# Mutating a minibinder against a bacterial AraC family transcriptional regulator

Target sequence: MSDITSSSLDESFIQKTIKTVEEHIENPQFSVEELSSIIGMSRSNLYNKLMSITGSSPSEFIRIIRLKKSLKLLEKTQMTVAEVAYKVGFNTPKIFTHYFKEEYKMTPTEYRKQKEQSPQS

Starting binder sequence: NRPPVELSPEQEERLRRFRRLLEEVRKLLVASGMSESAARALVIMAGDDYEDGLYPEALRAREAAARQ

Co-folded model of the target and the binder:
């Protein structure tokens, strides 16, 4: 038996929104306007709903998803930091590094070194 | 159940002016050697951030008016 509640509807909305962003993640021109259009909400309603549920504006929400995807690329590939930035939809590695550090409190290079750490020394 | 915060006509005008400025910035970036795709993406990001920042301003204005 499954019940649908407002919390369950919020989770469904969030999952759909995450999926939409991930489907367009490599496109650096993917905009809040496009997200709102695909979800079927006005820009105003999208802002208010995301802020209420997640505490993030739509532009911040898109950016956070891109940064989370970058973690796996840094861990699992030998792509340069610039290549990772482009793969998750940033067009300047400097802006990517800035927001990565703001979110995770370390640079992408530092993160990769932390994850590559093994006891040899 | 509060209604969604909406941008005022004055904020809409400011947004239109900002987007016109961003178009000039885009042209300058391309003229300086940036690809058209990269320049467009940067101004989209800047425009989205600017527009998102207008909603907290509108909310504060609504709340200030309500205190009267």
């Amino acid at each position: 038996m499954s019940d649908i509640t407002s919390s369950s509807l919020d989770e469904s909305f969030i999952q759909k929104t995450i999926k939409t962003v991930e489907e367009h993640i490599e496109n650096p021109q993917f905009s809040v306007e496009e997200l709102s259009s695909i979800i079927g909400m006005s820009r105003s309603n999208l802002y208010n709903k995301l802020m209420s549920i997640t505490g993030s504006s739509p532009s911040e929400f898109i950016r956070i998803i891109r940064l989370k995807k970058s973690l796996k690329l840094l861990e699992k590939t030998q792509m340069t930091v610039a290549e990772v930035a482009y793969k998750v939809g940033f067009n300047t590695p400097k802006i990517f590094t800035h927001y990565f550090k703001e979110e995770y409190k370390m640079t992408p290079t530092e993160y990769r070194k932390q994850k590559e750490q093994s006891p040899q020394s | 159940n509060r209604p969604p915060v909406e941008l005022s006509p004055e904020q809409e005008e400011r947004l239109r002016r900002f987007r016109r400025l961003l178009e000039e910035v885009r042209k300058l970036l391309v003229a300086s050697g940036m690809s058209e795709s990269a320049a467009r993406a940067l101004v989209i990001m800047a425009g989205d951030d600017y527009e998102d920042g207008l909603y907290p301003e509108a909310l504060r204005a609504r709340e200030a008016a309500a205190r009267q």

The 68-residue binder meets the regulator mainly through its second helix. The early part of that helix lies against target Pro28, Gln29, Asn91 and Ile95, and the later part faces target Arg43, Tyr47, Ser57, Ser59 and Arg63. The binder's N-terminal loop runs past target Ser44 and Asn45.

All structures here, and all verdicts on whether binding rises, falls or holds, are computed rather than measured. Each variant is made from, and compared with, the working design, meaning the best so far.

## A41W and M45H

What happens when A41W and M45H put two rings on the second helix?

The variant is predicted to bind worse and is dropped. Binder Ala41 originally rests against target Pro28 and Asn91, and binder Met45 against target Ile95. The variant cannot be placed reliably, so its contacts are unknown. Tryptophan may crowd a space that suits alanine, but either mutation could be responsible.

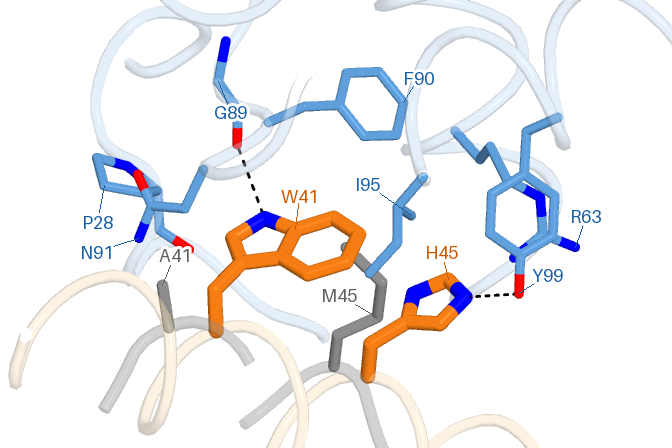
A41W and M45H, with old side chains in gray, new ones in orange, and target residues including Pro28, Asn91 and Ile95 in blue. Here and below, any dashes link polar atoms that lie close in one sampled model; the description keeps to bonds found in a majority of the models.

## R40Y

How does R40Y, an aromatic ring in place of a positive charge, fare?

Predicted binding is about the same, so the binder keeps Arg40. The arginine both lies against target Gln29 and hydrogen-bonds to it. Tyrosine retains only the packing, while the backbone of binder Ser37 gains a hydrogen bond to that glutamine. The arginine's bond therefore seems minor or replaceable.

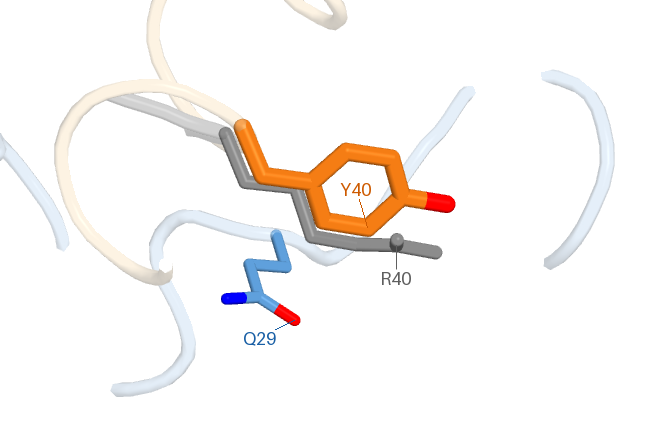
R40Y beside target Gln29.

## S37D

What does adding a negative charge with S37D do?

It is predicted to boost binding, and it enters the working design. Serine and aspartate both hydrogen-bond to target Gln29, and elsewhere binder Tyr55 stops packing against target Arg43. Aspartate is a good acceptor for an amide and often stabilizes the start of a helix, but the contacts themselves do not explain the gain.

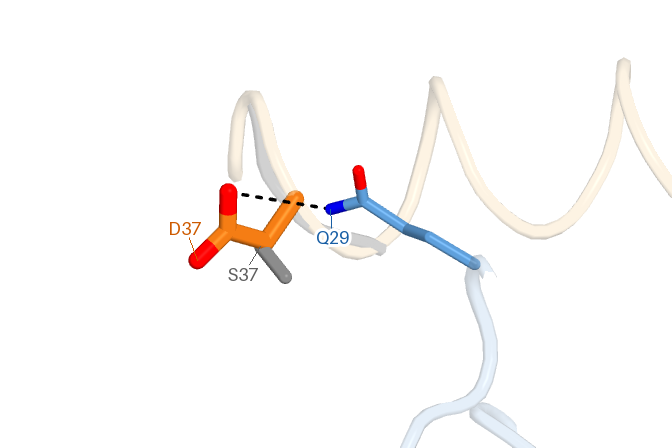
S37D next to target Gln29.

## A41E and D52Y

What if A41E adds an acid while D52Y removes one?

This variant is a far poorer predicted binder, with no dependable docked structure, and is discarded. In the working design, binder Asp52 forms a salt bridge with target Arg43 and hydrogen-bonds to target Ser57 and Ser59, including the latter's backbone. A bulky, neutral ring is unlikely to reproduce that network. Glutamate may also fit badly beside target Pro28, and the two effects cannot be separated.

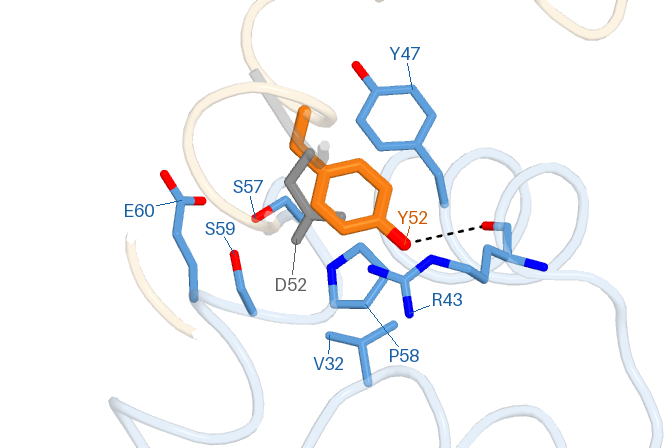
D52Y among target residues including Arg43, Ser57 and Ser59.

## Y50F and Y55L

How does the binder respond to replacing two tyrosines, in Y50F and Y55L?

It underperforms in silico, and both tyrosines stay. Binder position 50 has no lasting target contact with either side chain. At position 55, leucine lies against target Ser44 and Tyr47 as tyrosine does, and new packing appears elsewhere, such as binder Met45 against target Tyr99. The contacts leave the loss unexplained, and show that touching more of the target need not help.

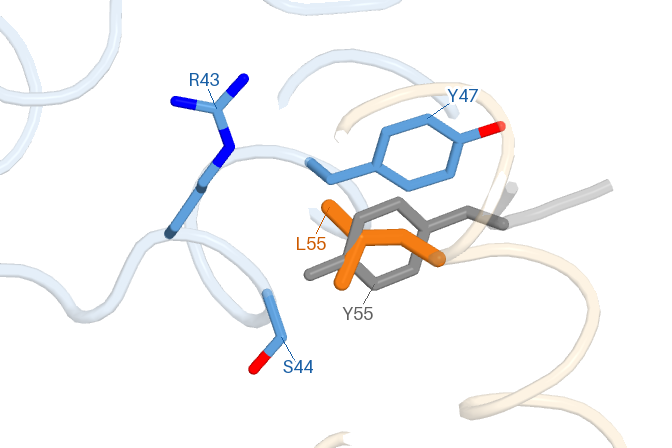
Y55L with target Arg43, Ser44 and Tyr47.

## Q11L

What comes of Q11L, in the first helix?

The variant is predicted to bind more tightly and becomes the working design. Neither glutamine nor leucine makes a persistent contact with the target, so any benefit is presumably indirect. Leucine favors helices and might steady the binder's own fold.

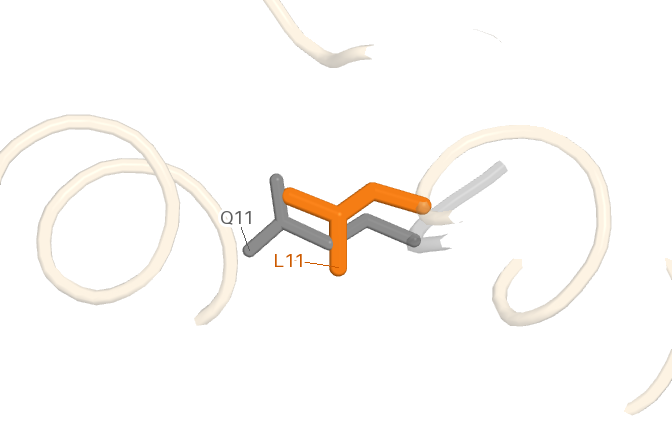
Q11L, with no target residue near enough to be drawn.

## D52N

What follows when D52N turns an acid into an amide?

The variant is predicted to bind far more weakly and is set aside. Asparagine keeps the hydrogen bond to target Ser57 but loses the salt bridge to target Arg43 and the bonds to target Ser59. Binder Asp49 also loses its bond to that same Ser59. Since the side chain's size hardly changes, the carboxylate's charge and its paired acceptor oxygens are probably what matter.

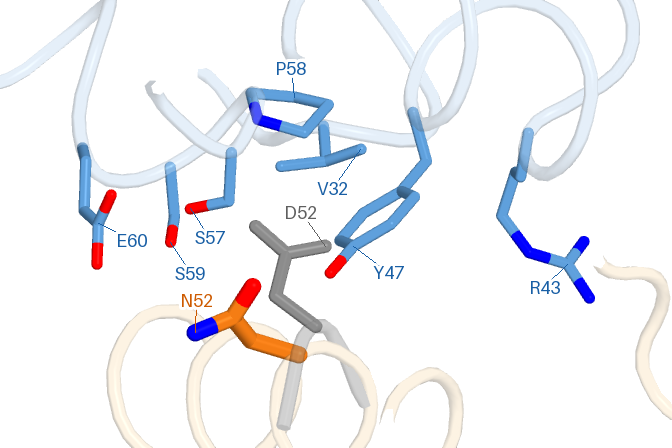
D52N surrounded by target residues including Arg43, Ser57 and Ser59.

## R2L and P56A

How do R2L in the N-terminal loop and P56A in the second helix perform together?

They outperform the working design in silico, and both are carried forward. Binder position 2 has no stable target contact before or after, and position 56 only grazes target Tyr47. Elsewhere, binder Tyr55 regains its packing against target Arg43, and binder Arg19 no longer sits close to that like charge. Replacing proline may regularize the helix, and reduced repulsion may help, but neither mutation can be credited alone.

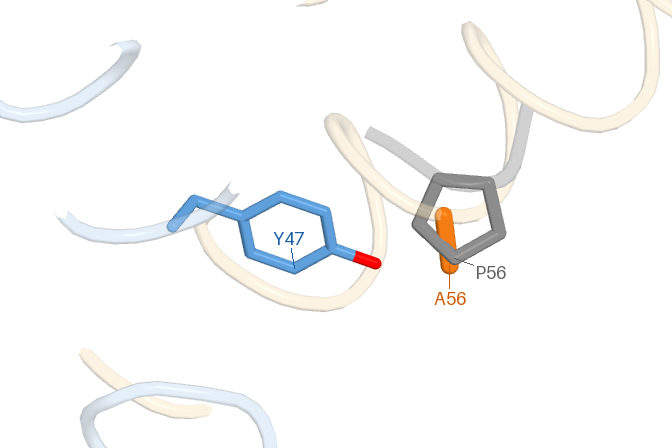
P56A near target Tyr47.

## D52K

What is the effect of reversing a charge with D52K?

It is predicted to diminish binding greatly and is not kept. No trustworthy complex emerges. Lysine would bring a positive charge next to target Arg43 and could not accept the hydrogen bonds that aspartate takes from target Ser57 and Ser59, a likely reason for the loss.

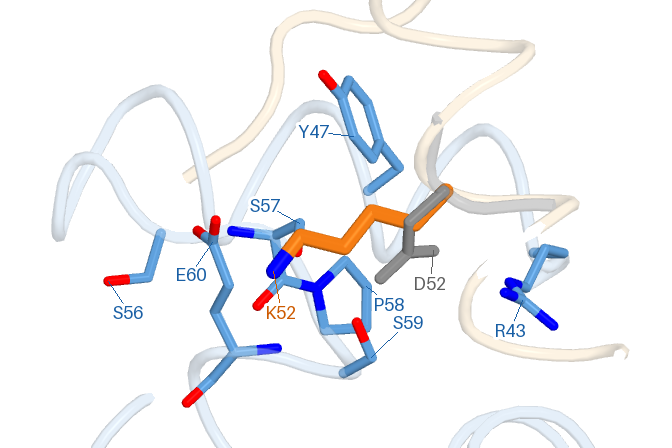
D52K laid onto the earlier design's pose, near target Arg43, Ser57 and Ser59.

## E51S

What about shortening and neutralizing the neighboring acid with E51S?

This variant is predicted to bind much worse, so binder Glu51 stays. Glutamate lies along target Arg43 and forms a salt bridge with it, whereas serine offers only a hydrogen bond. Binder Asp48 also loses its backbone hydrogen bond to that arginine, and binder Arg19 comes close to it again. A small polar group appears insufficient here.

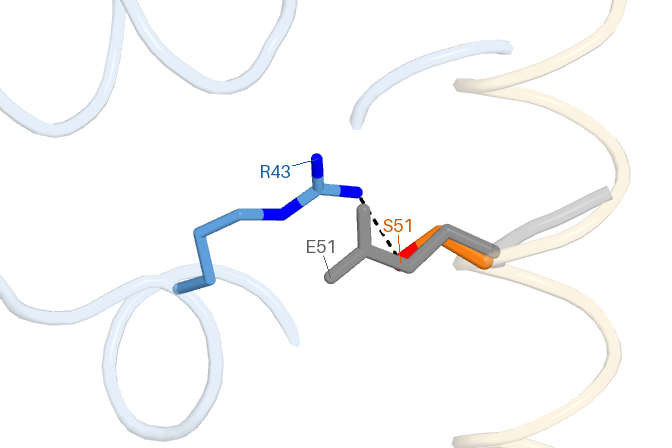
E51S facing target Arg43.

## M45W

Does the larger side chain of M45W change anything?

Predicted binding holds roughly level, and the working design retains Met45. Methionine touches target Ile95, while tryptophan instead rests against target Arg66 and Phe90 and hydrogen-bonds to the backbone of target Pro28. There seems to be room for a large ring, with one set of contacts traded for a comparable one.

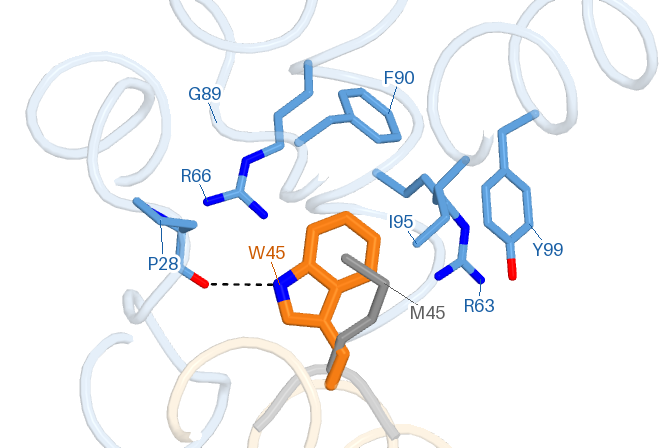
M45W amid target residues including Pro28, Arg66, Phe90 and Ile95.

## Y55F

What happens when Y55F removes a hydroxyl group?

The variant performs about equally in silico and is not adopted. Phenylalanine lies against target Arg43, Ser44 and Tyr47 just as tyrosine does, suggesting that the ring does the work and the hydroxyl adds little.

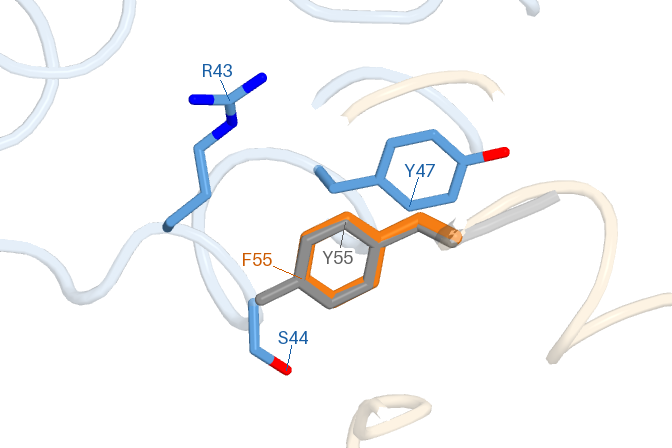
Y55F alongside target Arg43, Ser44 and Tyr47.

## D52N and Y55A

How does D52N fare when paired with Y55A?

The pair underperforms badly in silico and is dropped, with no reliable placement on the target. It removes both the charge that pairs with target Arg43 and the ring that covers target Arg43, Ser44 and Tyr47. D52N alone already causes a large predicted loss, so the cost of alanine remains unknown.

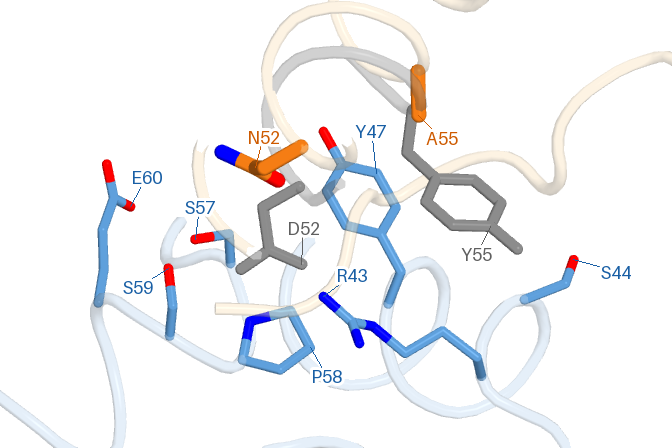
D52N and Y55A laid onto the earlier design's pose, with target residues including Arg43, Tyr47 and Ser59.

## L42V and E51Q

What results from trimming a leucine with L42V and neutralizing an acid with E51Q?

The result is a poorer predicted binder, which is not retained. Binder position 42 stays marginal, brushing target Thr92 and Ile95 as leucine and target Asn91 as valine. Binder Gln51 lies along target Arg43 and hydrogen-bonds to it, but the salt bridge is gone. The preserved packing may explain why the loss is milder than with E51S, although L42V clouds the comparison.

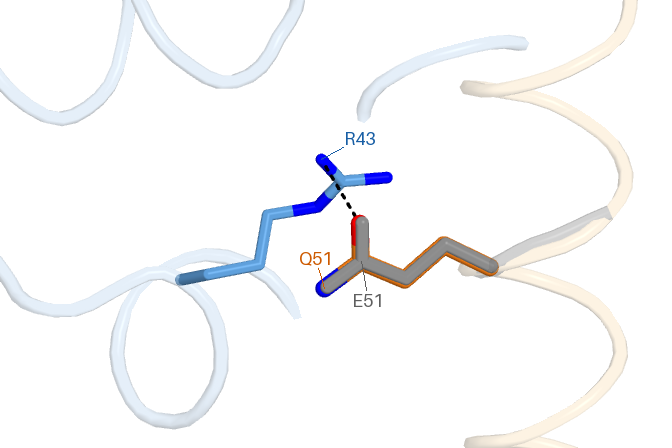
E51Q beside target Arg43.

## E6T

How does E6T, in the N-terminal loop, affect the design?

It leaves predicted binding essentially unchanged, and binder Glu6 remains. Although this glutamate hydrogen-bonds to target Ser44 in the starting design, it only skims that residue in the working design, and threonine does likewise. Its side chain appears to contribute little.

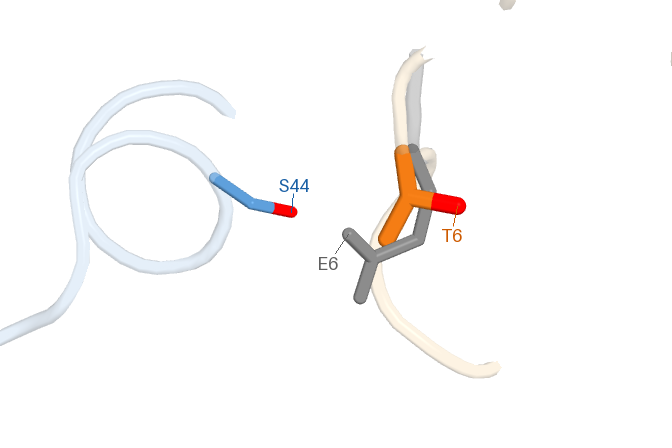
E6T near target Ser44.

## A41I and E51Q

What if E51Q comes with the branched side chain of A41I?

The variant is predicted to bind much more weakly and is rejected. Its position on the target is too uncertain for contacts to be read. Glutamine gives up the charge facing target Arg43, and isoleucine may be too large where binder Ala41 meets target Pro28. Every variant that enlarges position 41 has fared poorly, but each carries a second mutation.

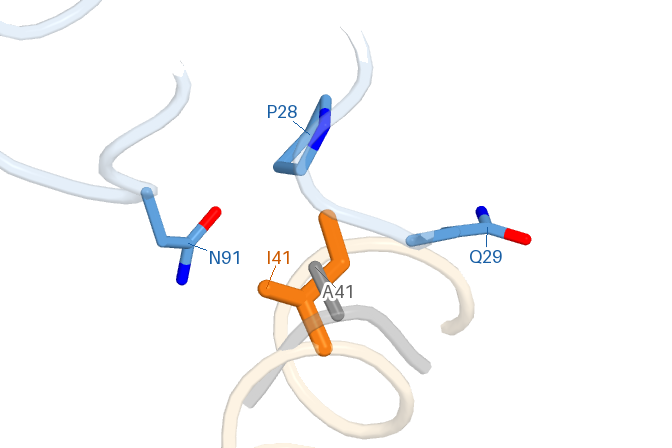
A41I with target Pro28, Gln29 and Asn91.

## E51Y

What does E51Y do by offering target Arg43 an aromatic ring?

It is predicted to diminish binding sharply, and the working design stands. Tyrosine still packs against the arginine but cannot replace the salt bridge. Binder Asp52 and Leu59 gain packing against target Tyr47, while binder Pro4 and Val5 lose contacts involving target Asn48, Ser44 and Tyr47. Together with the serine and glutamine variants, this points to a need for negative charge at position 51.

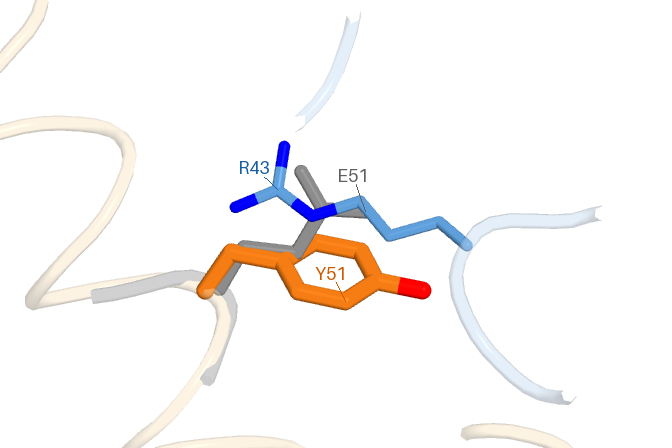
E51Y next to target Arg43.

## D37T and D48P

How does exchanging two aspartates, through D37T and D48P, turn out?

The variant is predicted to bind far worse, yields no credible complex and is abandoned. Binder Asp37 by now hardly reaches target Gln29. Binder Asp48, however, nestles against target Ser31 and Val32, hydrogen-bonds to the Val32 backbone, and holds target Arg43 through a salt bridge and its own backbone. Proline would remove the charge and probably distort the helix, making it the likelier cause, though it is not tested alone.

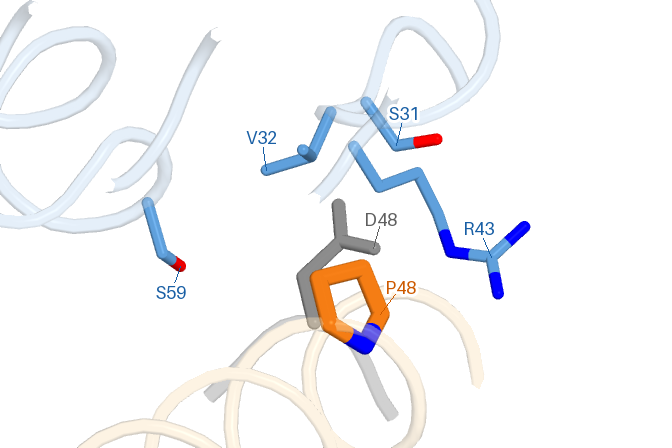
D48P among target Ser31, Val32, Arg43 and Ser59.

## D37S and A56S

What happens when D37S restores the original serine and A56S adds another?

The variant underperforms in silico, and neither mutation is kept. Binder Ser37 hydrogen-bonds to target Gln29, which aspartate only brushes, and position 56 remains at the fringe of target Tyr47. These contacts do not account for the loss. It agrees with the earlier gain from S37D, but serine also favors helices less than alanine does, so either mutation may contribute.

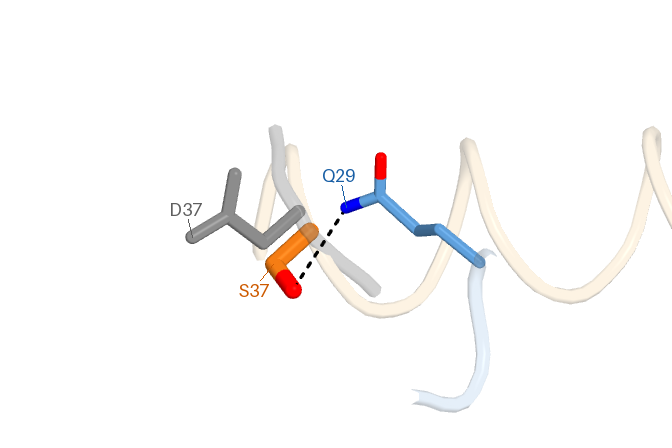
D37S beside target Gln29.

## The resulting design

The best design overall carries R2L, Q11L, S37D and P56A. It is predicted to bind far better than the starting design, and its interface is modelled with confidence.

Final binder sequence: NLPPVELSPELEERLRRFRRLLEEVRKLLVASGMSEDAARALVIMAGDDYEDGLYAEALRAREAAARQ

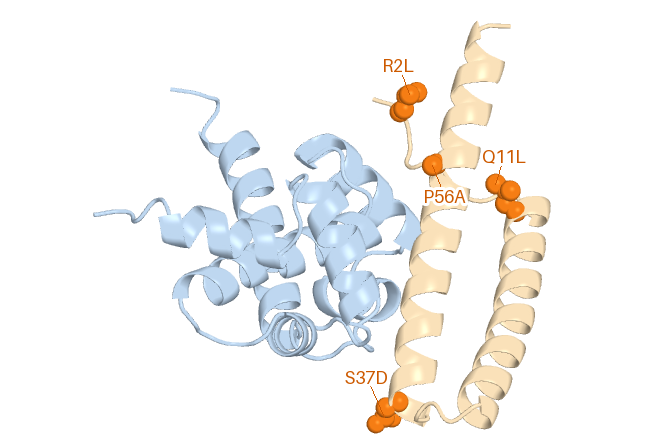
The whole final complex, with the target in pale blue, the binder in pale orange and side chains that differ from the start as orange spheres.

What does this target want from a binder?

The predictions favor an acidic helix face around target Arg43, formed by binder Asp48, Glu51 and Asp52, with binder Asp49 pairing with target Arg63. The evidence is firmest for Glu51 and Asp52, where single mutations cause large predicted losses. Even asparagine cannot stand in for Asp52, which also engages target Ser57 and Ser59.

Around this core, the predictions favor an aromatic ring at binder position 55 and, less certainly, a small residue at position 41 against target Pro28. Binder positions 6, 40 and 45 tolerate the single mutations tried. The predicted gains come from the edge of the interface or beyond it: Asp37, Leu11, and Leu2 together with Ala56.

The changes to avoid are neutral residues at binder position 51, neutral or positive ones at 52, and probably proline at 48 and added bulk at 41.